# Antibody substitutions against a bacterial acyltransferase

An arginine stands out on a strand near the C-terminus of this bacterial acyltransferase, just beyond a valine-proline loop. Here an antibody Fv is modelled against that region.

Target sequence: MITPSELISFPGGRLEIGNSVYINRGTTISAFKSVTIGNNCQIGTHCIITDNDLHSAEDHLARPESRPVVIEDDTWLGTRVIVLKGVTIGRGSSIGAGSVVTRSIPRHSIAAGVPARVIRRLETR

Starting design: VH: QVQLVQSGPEVKKPGTSMKISCKASGFTFSDYGIQWVRQARGQRLEWIGWILPGINLKNYAQKFQERVTITRDMSTSTAYMELSSLRSEDTAVYYCAAISTDDDPKEYWGQGTLVTVSS VL: DIQMTQSPSSLSASVGDRVTITCRASQSGISNINWYQQKPGRAPKLLIYATSNLQSGVPSRFSGSGSGTDFTLTISSLQPEDFATYYCQQQYGRNSTFGQGTKLEIK

Structure prediction before any mutation:
Amino acid sequence: MITPSELISFPGGRLEIGNSVYINRGTTISAFKSVTIGNNCQIGTHCIITDNDLHSAEDHLARPESRPVVIEDDTWLGTRVIVLKGVTIGRGSSIGAGSVVTRSIPRHSIAAGVPARVIRRLETR
Amino acid sequence: QVQLVQSGPEVKKPGTSMKISCKASGFTFSDYGIQWVRQARGQRLEWIGWILPGINLKNYAQKFQERVTITRDMSTSTAYMELSSLRSEDTAVYYCAAISTDDDPKEYWGQGTLVTVSS
Amino acid sequence: DIQMTQSPSSLSASVGDRVTITCRASQSGISNINWYQQKPGRAPKLLIYATSNLQSGVPSRFSGSGSGTDFTLTISSLQPEDFATYYCQQQYGRNSTFGQGTKLEIK
Repeated sequence: MITPSELISFPGGRLEIGNSVYINRGTTISAFKSVTIGNNCQIGTHCIITDNDLHSAEDHLARPESRPVVIEDDTWLGTRVIVLKGVTIGRGSSIGAGSVVTRSIPRHSIAAGVPARVIRRLETR
Repeated sequence: QVQLVQSGPEVKKPGTSMKISCKASGFTFSDYGIQWVRQARGQRLEWIGWILPGINLKNYAQKFQERVTITRDMSTSTAYMELSSLRSEDTAVYYCAAISTDDDPKEYWGQGTLVTVSS
Repeated sequence: DIQMTQSPSSLSASVGDRVTITCRASQSGISNINWYQQKPGRAPKLLIYATSNLQSGVPSRFSGSGSGTDFTLTISSLQPEDFATYYCQQQYGRNSTFGQGTKLEIK
């Protein structure tokens, strides 16, 4: 179920969302190249998920680089989480509210902070 | 050698502004976030805000929201923190710190800058 | 903002003692807790990141633990160089907050 959010796929970009995904209000997902969200994901309010840096104020002529973002199955993002380009959030992981994810998170992990760090690994069995 | 070198001490009058520079060398500036922290004599560390590379993403503590601006210049590998409408309680040592965005969290601190606000 | 309360605010101990310093957050949730050491006139030094991870170059006598609202820094056997002020730092939301500090003094 998707509440009021901005889901944007630019020309040549691909946004794929799996089954049983909940995207809470105020969240923005921008796909310039590829953003994939797996099954059974819960995405909090006011998250930002982008595969692109967006152009900076200092260089309006530069084309921002895009790198795919993947949020694997069974992932939970707290409110106001930011997921940056090139990040894969591994299956079954949880990201604490307000975190900024700058590097990929292993599966079955709890991560939080700015930048996000793994604070605990979850048992898979 | 990894270094963060901050600009020198300042003496300011109330109501004016100050701007501290924090110049990085010996590491890839774009791989690090910058946070700013201050400490008045005998007091706790006080977080001011941070800025991350790759996007102009930054956040400030609510206490400073109306008076602080944190910026960076990628071409000179320098971060800046500006605080306006200075008051005597802003007298403190101000630190910048570089925090790796990599999986191996490296952290480097500047030497500190004493800012004295007095009439 | 989340407030961090450190306990105790000061502590006298002898070389060889086991010391525990506690931080309590005003709200529960998933958060990143760092621990710093600071000596007078010096910048803080990161000891522990992400609650329990020892920073490179920090002696193994330092350890961190905790969850929810309660977090601890433990020094298993105090050394002379460990007399300093210790701060916890919480990152929750996009904000960060330091505890008020714990001054560890030689007895």

Every structure and outcome below is computed, and none is measured in a laboratory. Numbering runs sequentially along each chain, not by an antibody scheme. Binder residues are marked VH or VL, and unmarked residues are the target's. Each design is built on and compared with the reference, the best design so far.

## Design 1: VH L57V, VH T101N, VL S31N, VL Y92F

What do these fairly conservative substitutions do together?

Prediction: Binding is much weaker, and the starting design remains the reference.

In the reference, VH Leu57 rests against Ile82 and Val100, while VH Thr101 touches Thr102 and makes a backbone hydrogen bond with it. VL Ser31 and VL Tyr92 only graze the target. The new design has no reliable placement, so the cause is unresolved.

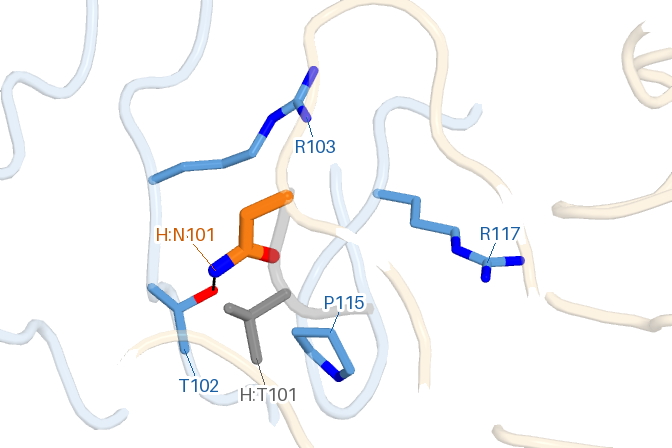
VH T101N near Thr102 and Pro115, with the old side chain gray, the new one orange and target residues blue. Here and below, any dashes link polar atoms that lie close in one sampled model; a bond that most other predictions lack is treated as absent in the text.

## Design 2: VL T51I

How does isoleucine compare with threonine in CDR-L2?

Prediction: Binding is stronger, and VL T51I is carried forward.

VL Thr51 has no consistent target contact, whereas VL Ile51 packs against Ile119. Trading a hydroxyl for a longer hydrocarbon branch probably helps cover this nonpolar strand residue.

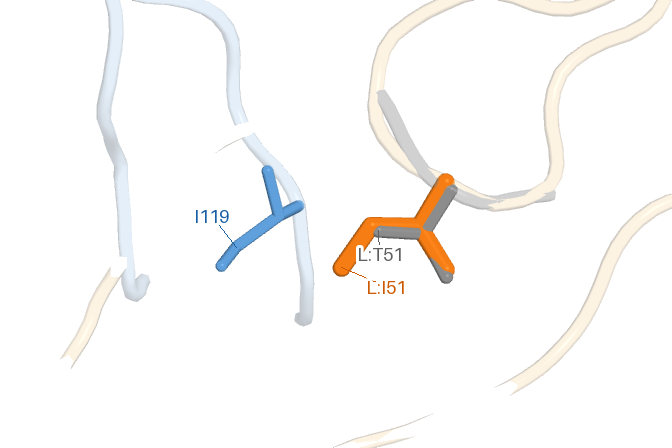
VL T51I beside Ile119.

## Design 3: VL N32V, VL R94D

What follows from a nonpolar residue in CDR-L1 and a charge reversal in CDR-L3?

Prediction: The pair gives much weaker binding and is dropped.

VL Asn32 lies against Ala112. VL Arg94 hydrogen-bonds to the Arg80 backbone and lies along Ile82 and Gly98. A short, charged aspartate seems ill suited to covering that surface, but without a trustworthy model of the complex, either substitution could be responsible.

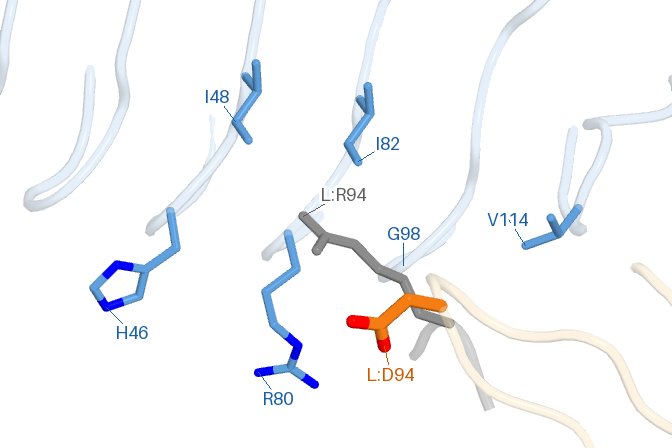
VL R94D laid onto the earlier design's pose, near Arg80, Ile82 and Gly98.

## Design 4: VL R94F

What happens with an aromatic ring in place of this arginine?

Prediction: Binding weakens, so the reference stands.

VL Phe94 touches Arg80 and Gly98 but lacks the arginine's hydrogen bond and its Ile82 contact. Elsewhere, VH Ile99 gains contact with Pro115. In this background, the ring apparently covers too little to repay what is lost.

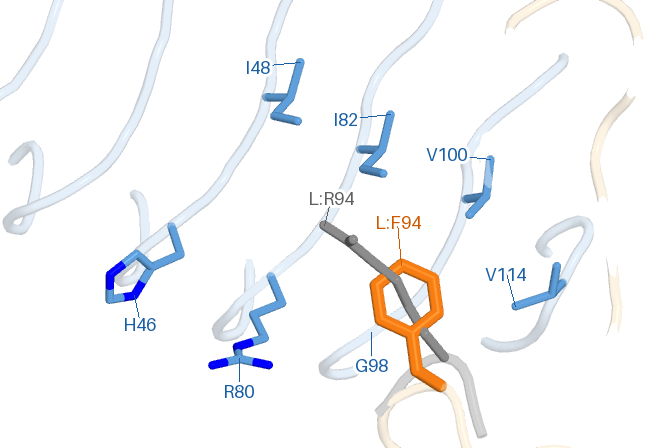
VL R94F with Arg80, Ile82 and Gly98.

## Design 5: VH W50E, VL I30V, VL A50W, VL N53V

What if one tryptophan is removed and another added, along with two valines?

Prediction: Much weaker binding results, and nothing is kept.

In the reference, VH Trp50 covers Val114, VL Ile30 meets Gly96 and Ile110, VL Ala50 sits against Arg117 and Ile119, and VL Asn53 brushes Val118. Charge beside Val114 or crowding at the strand could be costly, but the new design has no dependable pose to check.

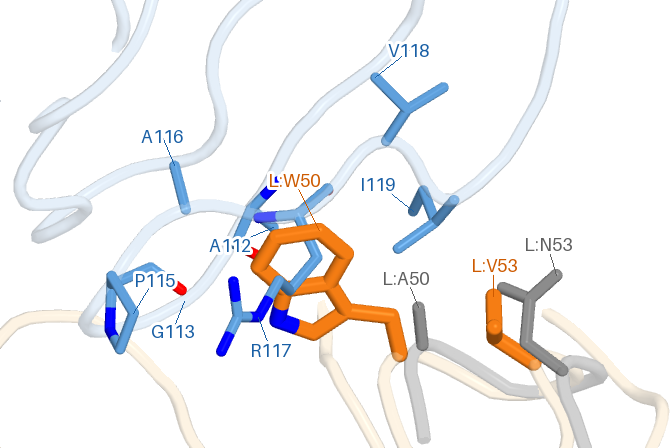
VL A50W and VL N53V laid onto the earlier design's pose, near Arg117, Val118 and Ile119.

## Design 6: VL G93Y

How does a large side chain fare in place of a CDR-L3 glycine?

Prediction: Binding is weaker, and the reference keeps its glycine.

VL Tyr93 preserves the backbone hydrogen bond with Ala97 and adds packing on Thr79 and Ala97. These contacts do not explain the decline.

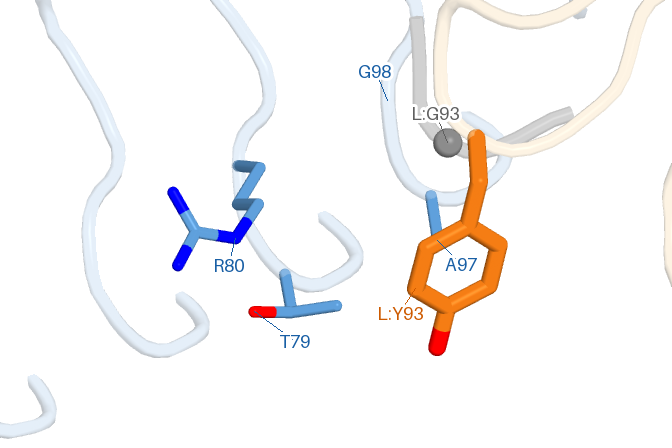
VL G93Y beside Thr79 and Ala97.

## Design 7: VH L52I, VH D103W, VL N32R, VL I51P

How do changes of shape and charge across several loops add up?

Prediction: The set is discarded because binding is much weaker.

VH Leu52 contacts Val100, VL Asn32 contacts Ala112, and VL Ile51 contacts Ile119, while VH Asp103 just reaches Arg103 and Arg117. The substitutions make the binder more positive near an arginine-bearing surface and put a proline in CDR-L2. Either might hurt, but no convincing pose emerges.

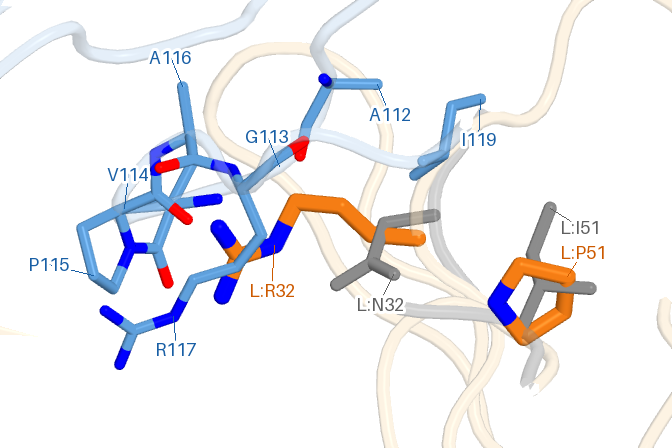
VL N32R and VL I51P laid onto the earlier design's pose, near Ala112, Arg117 and Ile119.

## Design 8: VH L57H, VH T101S

What comes of histidine in CDR-H2 and serine in CDR-H3?

Prediction: Binding comes out weaker, and neither is retained.

VH His57 keeps Ile82 but loses Val100. VH Ser101 touches Pro115 and gives up the packing and hydrogen bond at Thr102. VL Arg94 also loses its hold on the Arg80 backbone and Ile82, and the salt bridge from VH Arg72 to Glu58 disappears. New contacts, including VH Pro105 on Arg117, evidently fail to compensate.

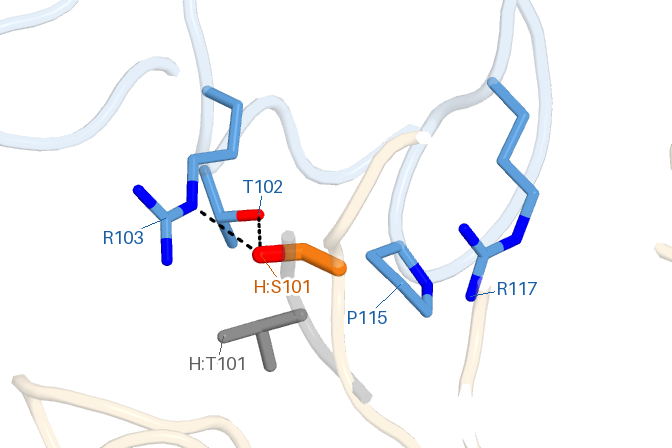
VH T101S near Thr102 and Pro115.

## Design 9: VH S100T, VH T101V, VL I30L, VL I51V

What is the effect of shifting each side chain only a little?

Prediction: Binding is much weaker, leaving the reference in place.

VH Ser100 and VH Thr101 make backbone hydrogen bonds with Arg117 and Thr102, respectively. VL Ile30 packs on Gly96 and Ile110, and VL Ile51 on Ile119. The altered Fv cannot be placed reliably. Small changes at several contact points may accumulate, though none is isolated here.

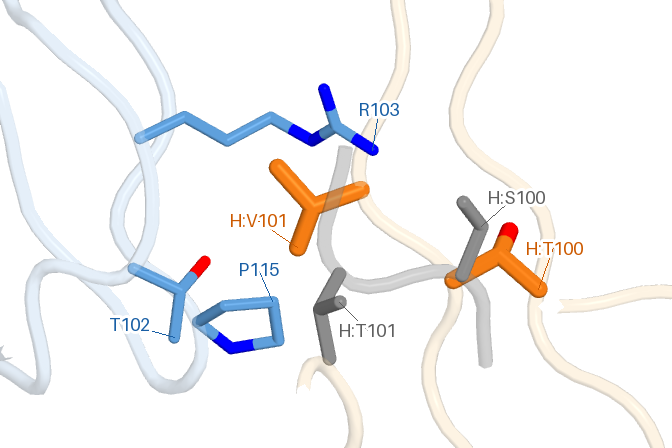
VH T101V and VH S100T near Thr102, Arg103 and Pro115.

## Design 10: VH I55V, VH P105S, VL N32L, VL R94Y

How does the Fv respond to smaller VH residues, with leucine and tyrosine in VL?

Prediction: This combination binds much more weakly and is set aside.

The Fv shifts on the target. VH Val55 adds Leu54 to its Leu84 contact, VH Ser105 hydrogen-bonds to Arg117, and VL Leu32 extends from Ala112 to Gly98 and Gly113. However, VL Tyr94 keeps only Ile82, VH Leu57 leaves Ile82, and VH Ser100 loses its bond to Arg117. The local gains seem to cost the overall fit.

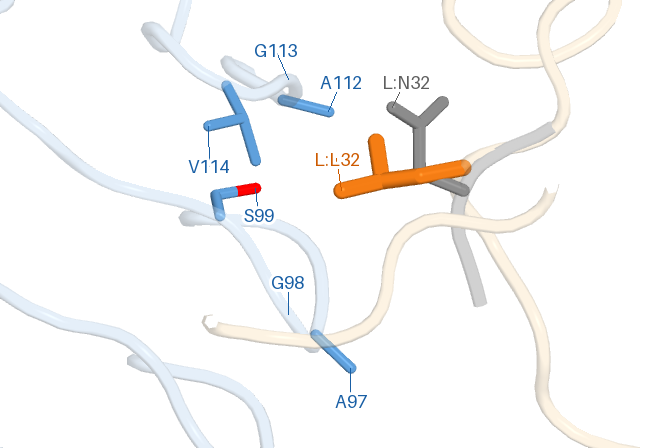
VL N32L near Gly98, Ala112 and Gly113, with the old binder laid onto the new pose.

## Design 11: VH T101Q, VH D103W

What do larger side chains do in CDR-H3?

Prediction: They give much weaker binding and are not carried forward.

The substitutions replace VH Thr101, which holds Thr102, and VH Asp103, which skims Arg103 and Arg117. Added bulk or lost negative charge might disturb this loop, but the model finds no credible arrangement of the complex.

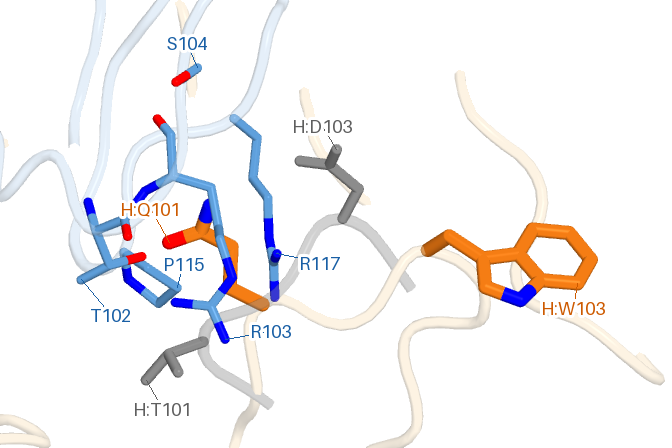
VH T101Q and VH D103W laid onto the earlier design's pose, near Thr102, Arg103 and Arg117.

## Design 12: VH G33V, VL S96F

What happens when small residues in CDR-H1 and CDR-L3 become larger and nonpolar?

Prediction: Binding strengthens, and both enter the reference alongside VL T51I.

Neither original residue touches the target consistently. Now VH Val33 packs against Val114 and Pro115, and VL Phe96 also meets Val114. VH Pro105 gains contact with Arg117. Enclosing the hydrophobic loop from both chains probably helps, although each substitution's share is unknown.

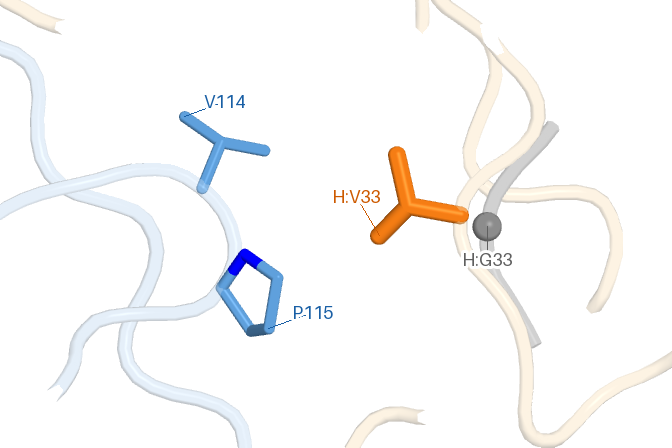
VH G33V beside Val114 and Pro115.

## Design 13: VH P53V, VL I33Y, VL G93Y, VL R94F

How do the CDR-L3 aromatics behave together, with further changes in CDR-H2 and CDR-L1?

Prediction: Binding is stronger, and all four are carried forward.

VL Tyr93 keeps the Ala97 backbone bond and packs on Thr79, Arg80 and Ala97. VL Phe94 loses the arginine's bond to Arg80 but spans Arg80, Ile82, Gly98 and Val100, with a backbone bond to Gly98. It also removes a positive charge near Arg80. Positions VH 53 and VL 33 have no steady target contact before or after.

Each aromatic weakens predicted binding alone in an earlier reference, so context appears to matter. Their pairing, the other two substitutions or those from design 12 could make the difference.

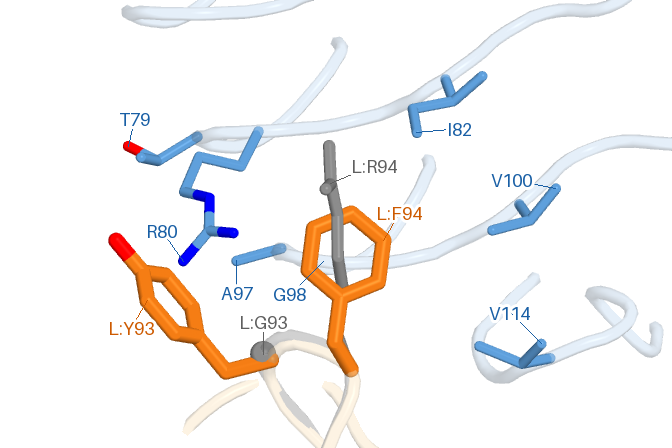
VL R94F and VL G93Y with Thr79, Arg80, Ile82, Ala97, Gly98 and Val100.

## Design 14: VH I55V, VH L57S, VH D102N, VL Y93H

What follows from three smaller side chains and a neutralized aspartate?

Prediction: Binding becomes much weaker, and the reference is unchanged.

The pose moves. VH Val55 keeps Leu54 but loses Leu84, VH Ser57 only brushes Ile48 and Ile82, and VL His93 has no lasting contact. VH Asn102 makes its backbone bond with Arg103 instead of Arg117. VH Trp50 leaves Val114, and VH Ser100 releases Arg117. Lost packing and anchoring plausibly outweigh the new VH Leu52 contacts with Ile82 and Val100.

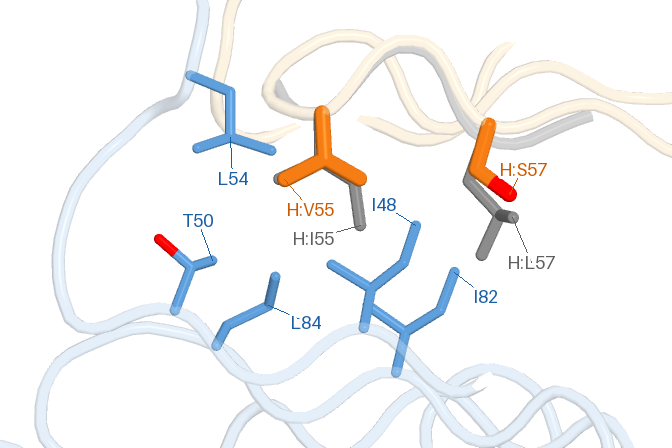
VH I55V and VH L57S near Leu54, Ile82 and Leu84, with the old binder laid onto the new pose.

## Design 15: VH V33Y, VL F94L

What if VH gains a ring while VL loses one?

Prediction: The exchange weakens binding and is not kept.

VH Tyr33 touches Val114 and Pro115, as valine does. VL Leu94 retains the packing and backbone bond at Gly98 but loses Arg80, Ile82 and Val100. That reduced coverage is the likelier cause, despite a new salt bridge from VH Arg72 to Asp59.

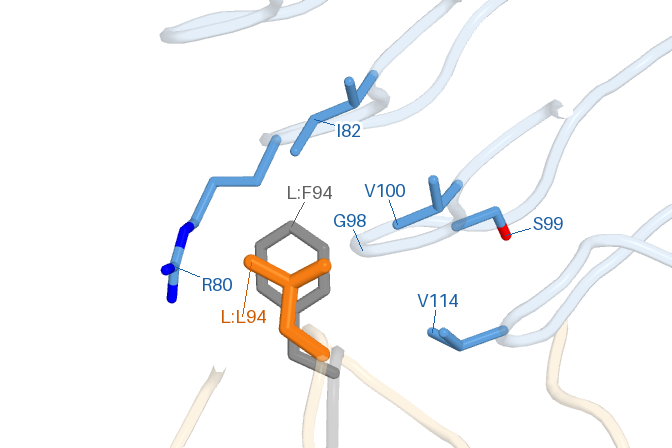
VL F94L with Arg80, Ile82, Gly98 and Val100.

## Design 16: VH S100N, VL F94Y

What do an added amide and a ring hydroxyl change?

Prediction: Binding is about the same, so the reference stays.

VH Asn100 preserves the backbone bond to Arg117. VL Tyr94 keeps the phenylalanine's contacts and adds a hydrogen bond to the Arg80 backbone. VH Thr101 regains its Thr102 bond, while VH Leu57 loses Ile82. Gains and losses may roughly cancel.

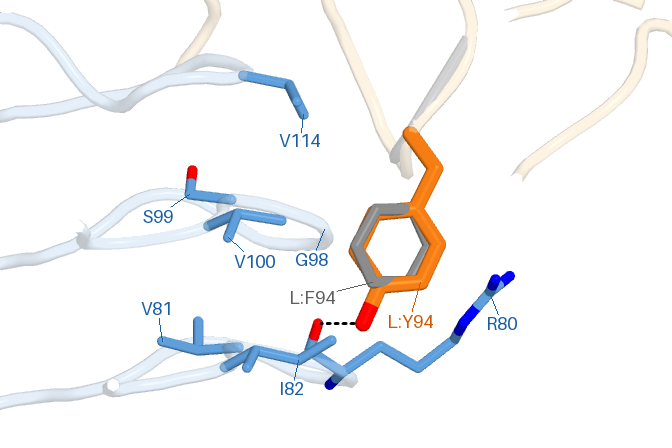
VL F94Y with Arg80, Ile82, Gly98 and Val100.

## The final design

Design 13 is the best overall, with a confidently modelled interface and much stronger predicted binding than the start. It carries VH G33V and P53V, and VL I33Y, T51I, G93Y, R94F and S96F.

Final sequence: VH: QVQLVQSGPEVKKPGTSMKISCKASGFTFSDYVIQWVRQARGQRLEWIGWILVGINLKNYAQKFQERVTITRDMSTSTAYMELSSLRSEDTAVYYCAAISTDDDPKEYWGQGTLVTVSS VL: DIQMTQSPSSLSASVGDRVTITCRASQSGISNYNWYQQKPGRAPKLLIYAISNLQSGVPSRFSGSGSGTDFTLTISSLQPEDFATYYCQQQYYFNFTFGQGTKLEIK

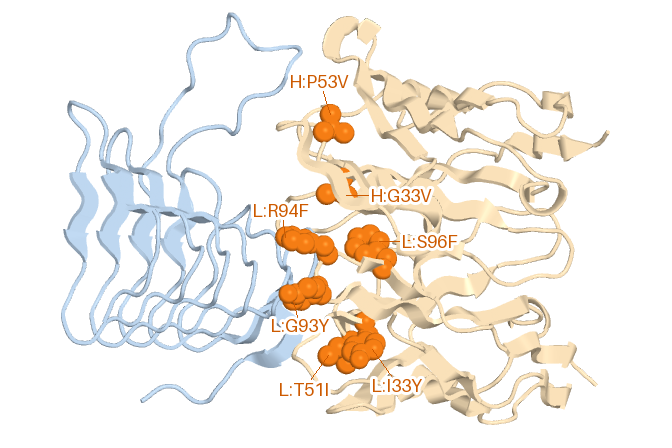
The whole final complex, with the target pale blue, the binder pale orange and side chains that differ from the start as orange spheres.

## What this target wants from a binder

The predictions favor nonpolar cover around Val114 and Pro115, supplied by VH Val33, VH Trp50, VH Ile99 and VL Phe96. Ile119 suits a hydrophobic partner, and VL Ile51 is the only gain isolated by a single substitution. VH Ile55, VH Leu57 and VL Ile30 extend the hydrophobic contact to Leu84, Ile82 and Ile110.

The surface around Arg80, Ala97 and Gly98 favors aromatics at VL 93 and VL 94, but only in the later background, where phenylalanine or tyrosine can serve at VL 94.

The polar anchors largely involve backbone atoms: VH Ser100 and VH Asp102 with Arg117, VL Gln91 with Val114, and VL Tyr93 and VL Phe94 with Ala97 and Gly98.

The predictions argue against combinations that shrink the CDR-H2 hydrophobes or replace VH Thr101 or VL Asn32, although none of these changes is tested alone. They also warn against accepting new local contacts at the price of a shifted pose and lost bonds to Arg117.